# Sequence changes in a minibinder against ADP-ribose pyrophosphatase YjhB

The target is ADP-ribose pyrophosphatase YjhB (NUDIX family) from Actinomycetospora.

Target sequence: MFSTHAAGGVVVDPRGHVVVVSQRSRTWSLPKGHVEDGESVLGAARREIHEECGLADLDLVQELGSFSRMAVRRGLPEYKTITLFLFRSPTAPLAPLDPANPEARWVPAAEVPDLLSHPADGRFFREQALPLIGGAAR

Starting 65-residue minibinder: PEELFKKNPGKKLSKELLIAVLIPLMKATIEDVEYVEKHGGNIEGVIKQAKEQVKAFKNLVKLNQ

Structure prediction before any mutation:
């Protein structure tokens, strides 16, 4: 049984596309991962985005907030708290470095809520991220 | 519920604590169903998550027997 804190981001390019990543089971999520000991939440977000997407040129727009959901880790229940930041990025080729998340894609922001495998993630994106992207990224 | 997960990683849990884990699990599943009902979305994802959560809870119970 685990209680964990993950950090990551909604990364938007000038086209209004957002990066999503695929796990080994062909499920889609936003780039994120565990906040390590001694690491700031924003630092973890930048590191995880780089590891999962290959992106480093990220302009922080704002913190979007946090939400919690149940997940599974090592076959046991995990209570996961997720903090996400909104970043702007140039459109760039994606280069996932982490074998656990071997695929990354730019997708139109409007498609993201229904693509994400965890409904809580889609809900958060639709309510907290999409309004900011729709107004800004057109 | 968050405090229980933070303070007891990997340790055996009492029966009361096992039930305390089940309640948040059920609540999260209900919230996901209600969201998909209202907005549409990934119903397969909801079903998959519910199945995985039940399996994870069963594993937790086995570890505390």

All structures here are predicted, and every binding outcome comes from scoring their interfaces rather than from measurement.

## L4→F

With L4→F in binder helix 1, predicted binding is about the same. Leucine only grazes target M1, whereas phenylalanine rests against target F2. However, binder E2 loses target Y79 and binder F5 loses target M1 and S3, which may cancel the gain. The starting design remains the parent.

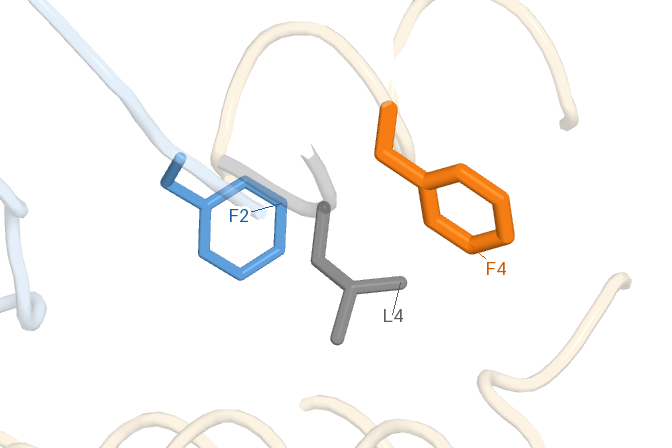
L4→F beside target F2, with the old binder laid onto the new pose, the old side chain gray, the new one orange and the target blue. Here and below, any dashes link polar atoms that lie close in one sampled model; the text follows the consensus of the predictions, so the two can differ.

## E2→L

E2→L, also in helix 1, leaves the score essentially level and is not kept. Both side chains lie against target Y79, so this contact apparently needs no charge. Binder F5 loses target S3, and binder G10 loses its backbone hydrogen bond with target M1.

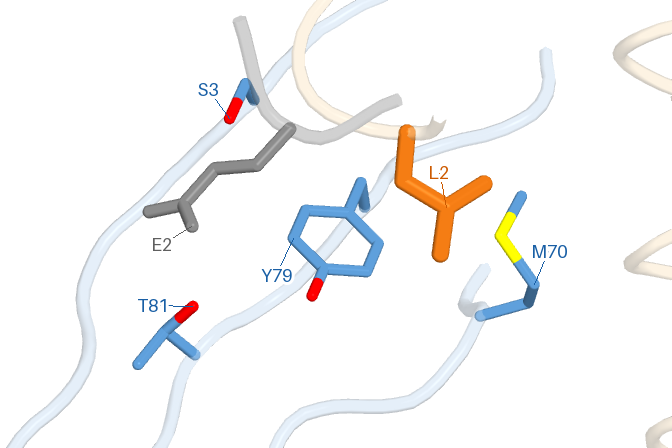
E2→L with target S3, M70, Y79 and T81.

## D32→L, H39→W and F57→Y

The variant combining D32→L and H39→W in helix 2 with F57→Y in helix 3 is inferior by the score. In the parent, D32 meets target P119, while H39 and F57 only brush target R126 and P77, respectively. The variant cannot be placed reliably, so contacts do not explain the result. All three changes are dropped.

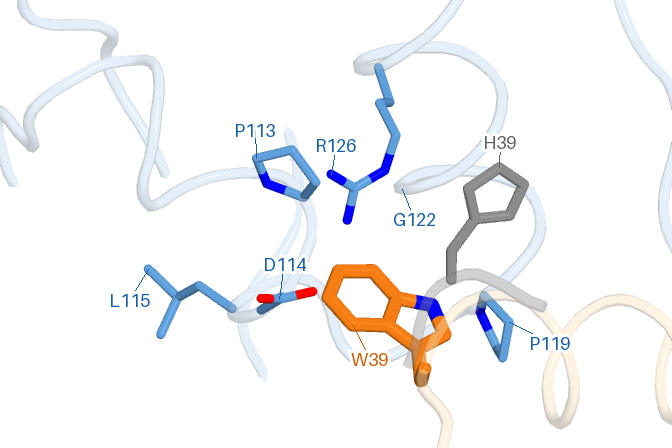
H39→W laid onto the parent's pose, near target P113, D114, P119 and R126.

## P9→E

P9→E, in the loop after helix 1, greatly improves the modelled interface and gives a new parent. Proline scarcely reaches target M1, but glutamate packs against target F2. Binder P1 gains target Y79 and binder F5 gains target P77 and E78, although binder G10 loses its hydrogen bond to target M1 and binder Q53 leaves target M70. Removing proline's backbone constraint may let helix 1 settle more favorably.

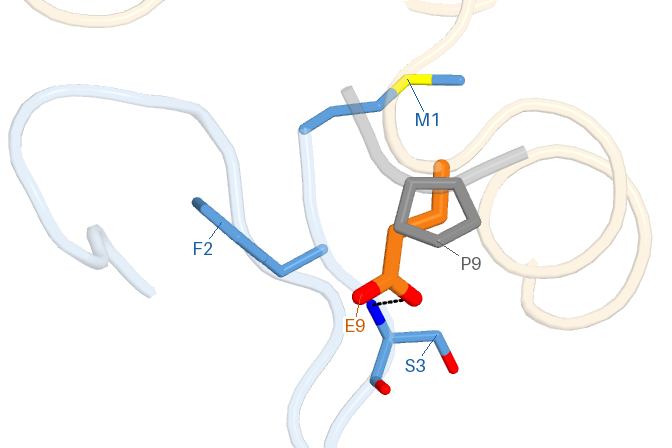
P9→E with target M1, F2 and S3.

## L60→F

Predicted binding is much weaker with L60→F in helix 3, so leucine stays. The ring keeps leucine's contact with target P77 and adds target M1, while binder D32 gains a salt bridge to target R123. Yet binder F5 loses target P77 and E78, and binder N8 loses target M1. The added bulk may crowd the surface that helix 1 uses.

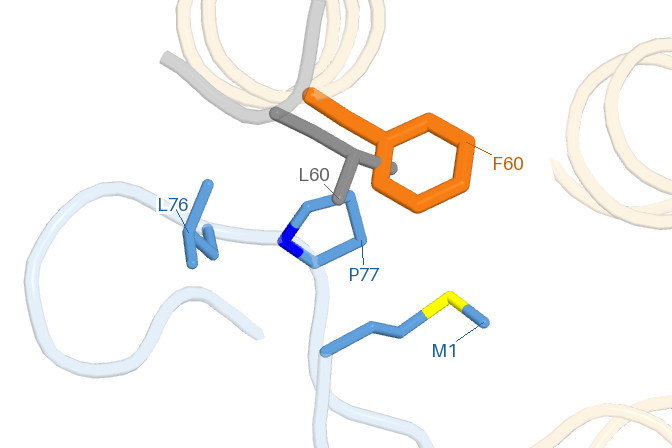
L60→F with target M1, L76 and P77.

## E9→D

The E9→D variant is predicted to bind worse, and glutamate is retained. Aspartate has the same charge but is one methylene shorter, and it loses target F2 without finding a stable replacement. Binder F5 leaves target E78, and binder N42 loses its hydrogen bond to the target L115 backbone. Glutamate's reach therefore seems to matter beyond the removal of proline.

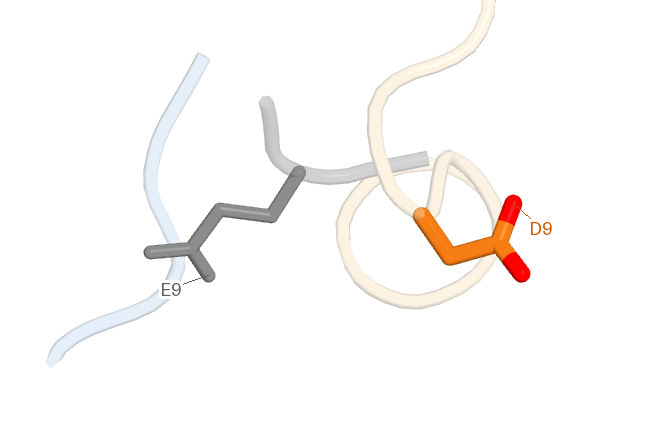
E9→D with the old binder laid onto the new pose and no target residue near enough to draw.

## G10→F, G40→R and G41→N

Together, the loop changes G10→F, G40→R and G41→N are far inferior by the score and are discarded. The parent's G10 skims target M1, and its G40 and G41 skim target D114. No dependable binding geometry emerges for the variant. Glycine permits turns that other residues resist, so loop strain is possible, though no single change can be blamed.

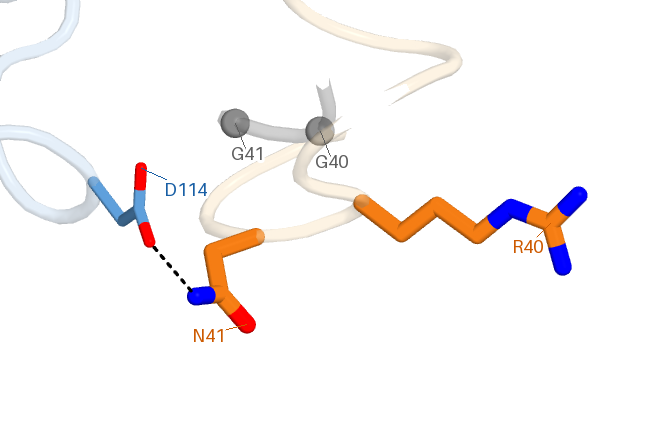
G40→R and G41→N near target D114.

## Q53→F

Q53→F in helix 3 makes predicted binding stronger and is carried forward. Glutamine's hydrogen bond to the target A71 backbone gives way to a ring lying across target M70, A71 and V72. Covering this nonpolar stretch plausibly outweighs the lost bond. Binder V21 also gains target P77 and the binder G41 backbone bonds to target D114, while binder Q49 stops packing against target H118.

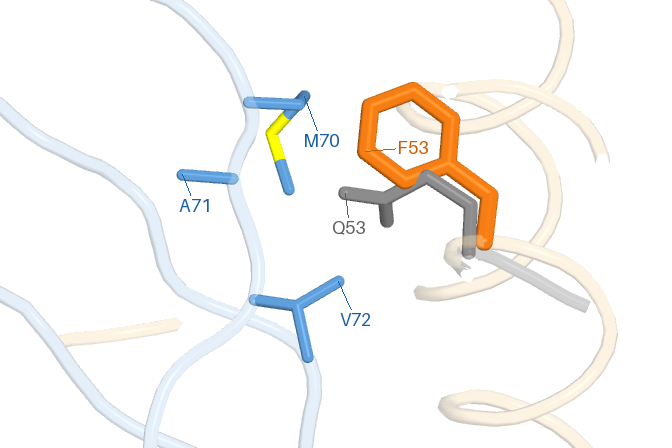
Q53→F with target M70, A71 and V72.

## Q49→E

The modelled interface deteriorates with Q49→E in helix 3, so the parent stands. Either side chain hydrogen-bonds to target H118, but binder G41 and N42 lose their bonds to target D114 and the L115 backbone. The cost may lie in that loop's attachment.

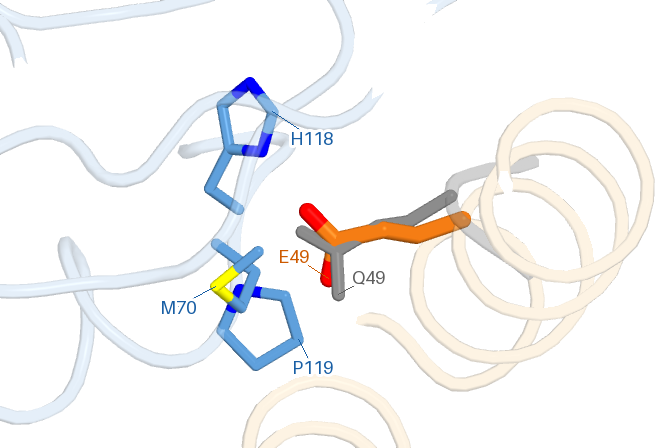
Q49→E with target M70, H118 and P119.

## E2→A

E2→A is inferior by the score and is set aside. Alanine still touches target Y79 and adds a backbone hydrogen bond to target S3. However, binder F5 loses target P77 and E78, and binder N8 loses target M1, suggesting that helix 1 sits less favorably.

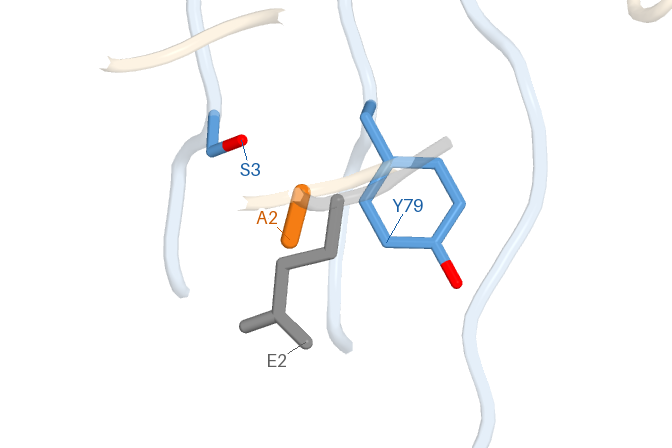
E2→A with target S3 and Y79.

## Y35→E

With Y35→E in helix 2, the design is predicted to bind much worse, and tyrosine stays. Tyrosine lies against target R123 and hydrogen-bonds to R126. Glutamate contacts target P119 and R123 and forms a salt bridge with R126, which binder H39 now also meets. This looks favorable locally, but binder P1 loses target Y79 and binder F5 loses target P77 and E78. These distant losses may dominate.

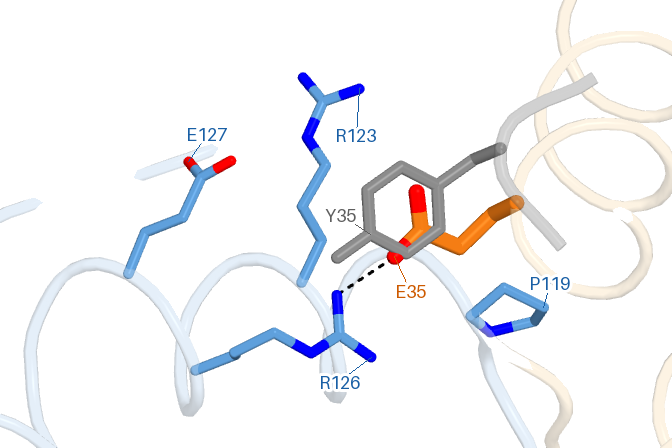
Y35→E with target P119, R123, R126 and E127.

## A20→E, Y35→E and Q49→E

The modelled interface deteriorates sharply when A20→E, Y35→E and Q49→E are combined, and none is kept. Binder position 20, in helix 2, has no lasting target contact before or after. Binder E35 forms salt bridges with target R123 and R126, and E49 retains the bond to target H118. Again helix 1 appears to loosen, as binder P1 and E2 lose target Y79 and binder F5 loses target M70.

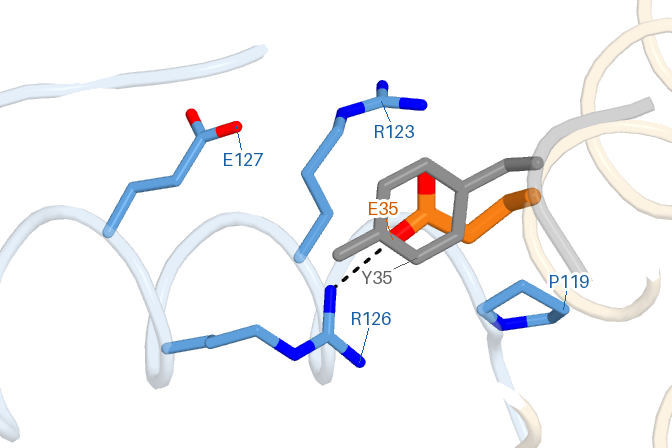
Y35→E in the combined variant, with target P119, R123, R126 and E127.

## A28→S

Predicted binding is weaker after A28→S in helix 2, so alanine remains. Both residues touch target M70, but a hydroxyl may suit that nonpolar neighbor less well. Binder H39 gains target R126, while binder F5, N8 and E9 lose target E78, M1 and F2, respectively.

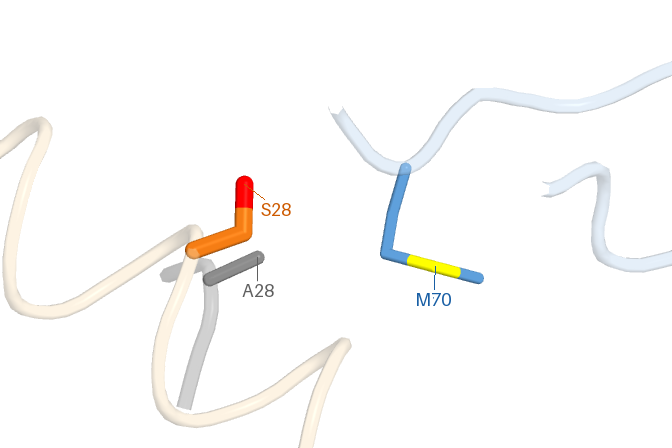
A28→S beside target M70.

## E2→S, P24→M and G45→F

The variant with E2→S, P24→M and G45→F is superior by the score and becomes the parent. Serine preserves the contact with target Y79. In helix 2, methionine keeps proline's contact with target M70 and extends to Y79. In helix 3, phenylalanine covers target S117 and H118, where glycine hardly reaches S117.

Binder F5, Y35 and H39 gain target S3, P119 and R126, respectively, while binder N8 and V21 lose target M1 and binder V36 loses target P119. Fuller packing and the removal of proline and glycine from helices could both help, but the individual contributions cannot be separated.

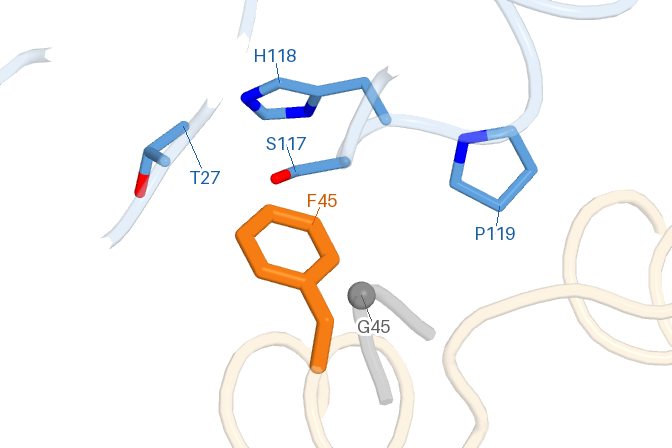
G45→F with target T27, S117, H118 and P119.

## Y35→E on the S2/M24/F45 parent

This time Y35→E leaves predicted binding about unchanged, and the parent keeps tyrosine. Glutamate retains target P119 and R123 and replaces the hydrogen bond to R126 with a salt bridge, while binder V36 regains target P119. Helix 1 loses no contacts, suggesting that the earlier penalty depends on the surrounding design.

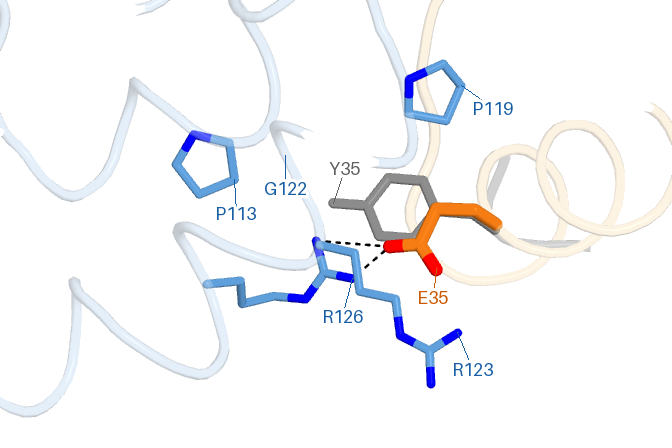
Y35→E with target P113, P119, G122, R123 and R126.

## Q49→E on the S2/M24/F45 parent

Q49→E now scores about level with the parent and is not adopted. The hydrogen bond to target H118 persists and nothing is lost elsewhere, consistent with the earlier cost arising in the binder's loop.

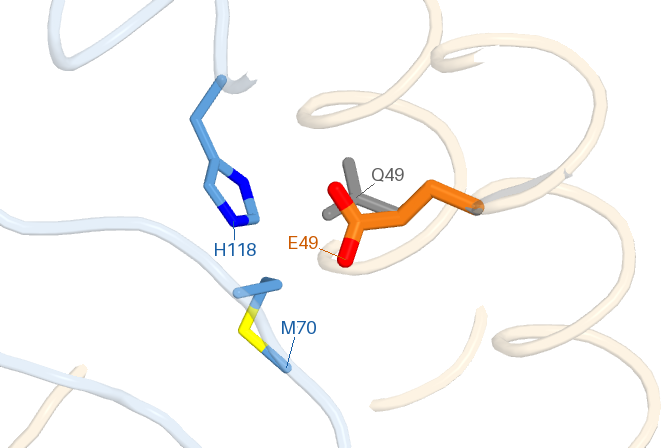
Q49→E with target M70 and H118.

## L60→N

The L60→N variant is predicted to bind worse and is dropped. Asparagine touches target P77 as leucine does, so the contacts alone give no explanation. A polar amide may suit the proline ring poorly. Taken with L60→F, this suggests a preference for a medium-sized nonpolar residue.

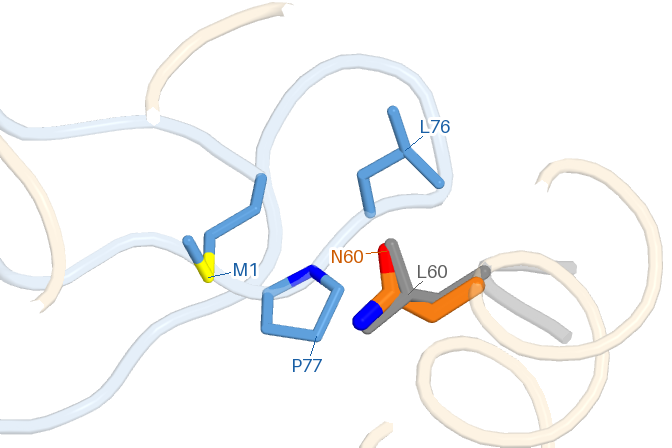
L60→N with target M1, L76 and P77.

## A56→W

A56→W in helix 3 makes predicted binding far weaker and is not kept. Alanine nestles against target V72, L76 and P77, whereas tryptophan meets M1 and P77. Binder V36, E52 and F53 gain target P119, V72 and P77, respectively, but binder F5 loses target P77 and E78 and binder L13 loses target M1. The indole probably cannot fit alanine's space and intrudes on helix 1.

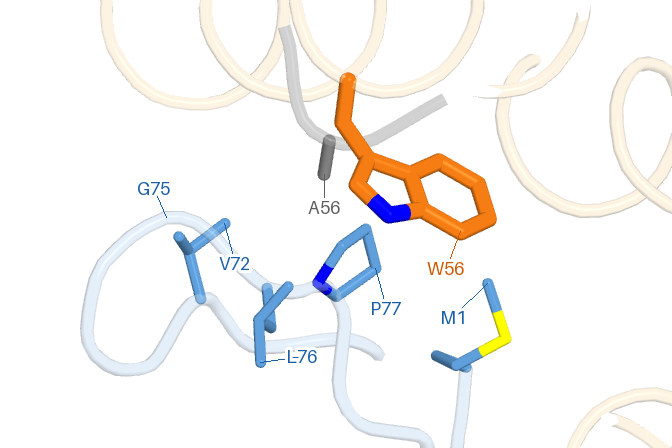
A56→W with target M1, V72, G75, L76 and P77.

## The resulting design

The best design carries E2→S, P9→E, P24→M, G45→F and Q53→F. Its interface is confidently modelled, and it is predicted to bind far better than the start.

Final sequence: PSELFKKNEGKKLSKELLIAVLIMLMKATIEDVEYVEKHGGNIEFVIKQAKEFVKAFKNLVKLNQ

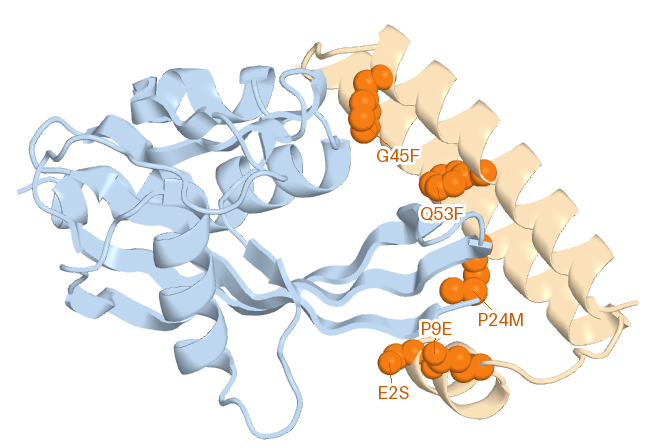
The final complex, with the target pale blue, the binder pale orange and side chains that differ from the start as orange spheres.

## What the predictions favor

The predictions favor nonpolar coverage of target M70, V72, L76, P77 and Y79. Binder F5 is central, spanning the target's N-terminus, M70 and P77 through Y79. Around it, the binder does best with an aromatic ring at 53, alanine at 28 and 56, and leucine at 60, supported by V21, L25 and L63. Glutamate is preferred to proline or aspartate at 9, although its contact with target F2 is not evident in the final model. Binder S2, M24 and F45 are supported only as a set.

Against target S117 through R126, binder D32, Y35, H39, F45 and V46 supply packing, while Y35 and Q49 provide hydrogen bonds. Glutamate at 35 or 49 is at best neutral, even where it adds a salt bridge.

The models disfavor bulky rings at binder 56 and 60, polar replacements at 28 and 60, and replacing loop glycines 10, 40 and 41 together. Above all, they argue against new local contacts that come at the expense of binder F5's hold on target P77 and E78.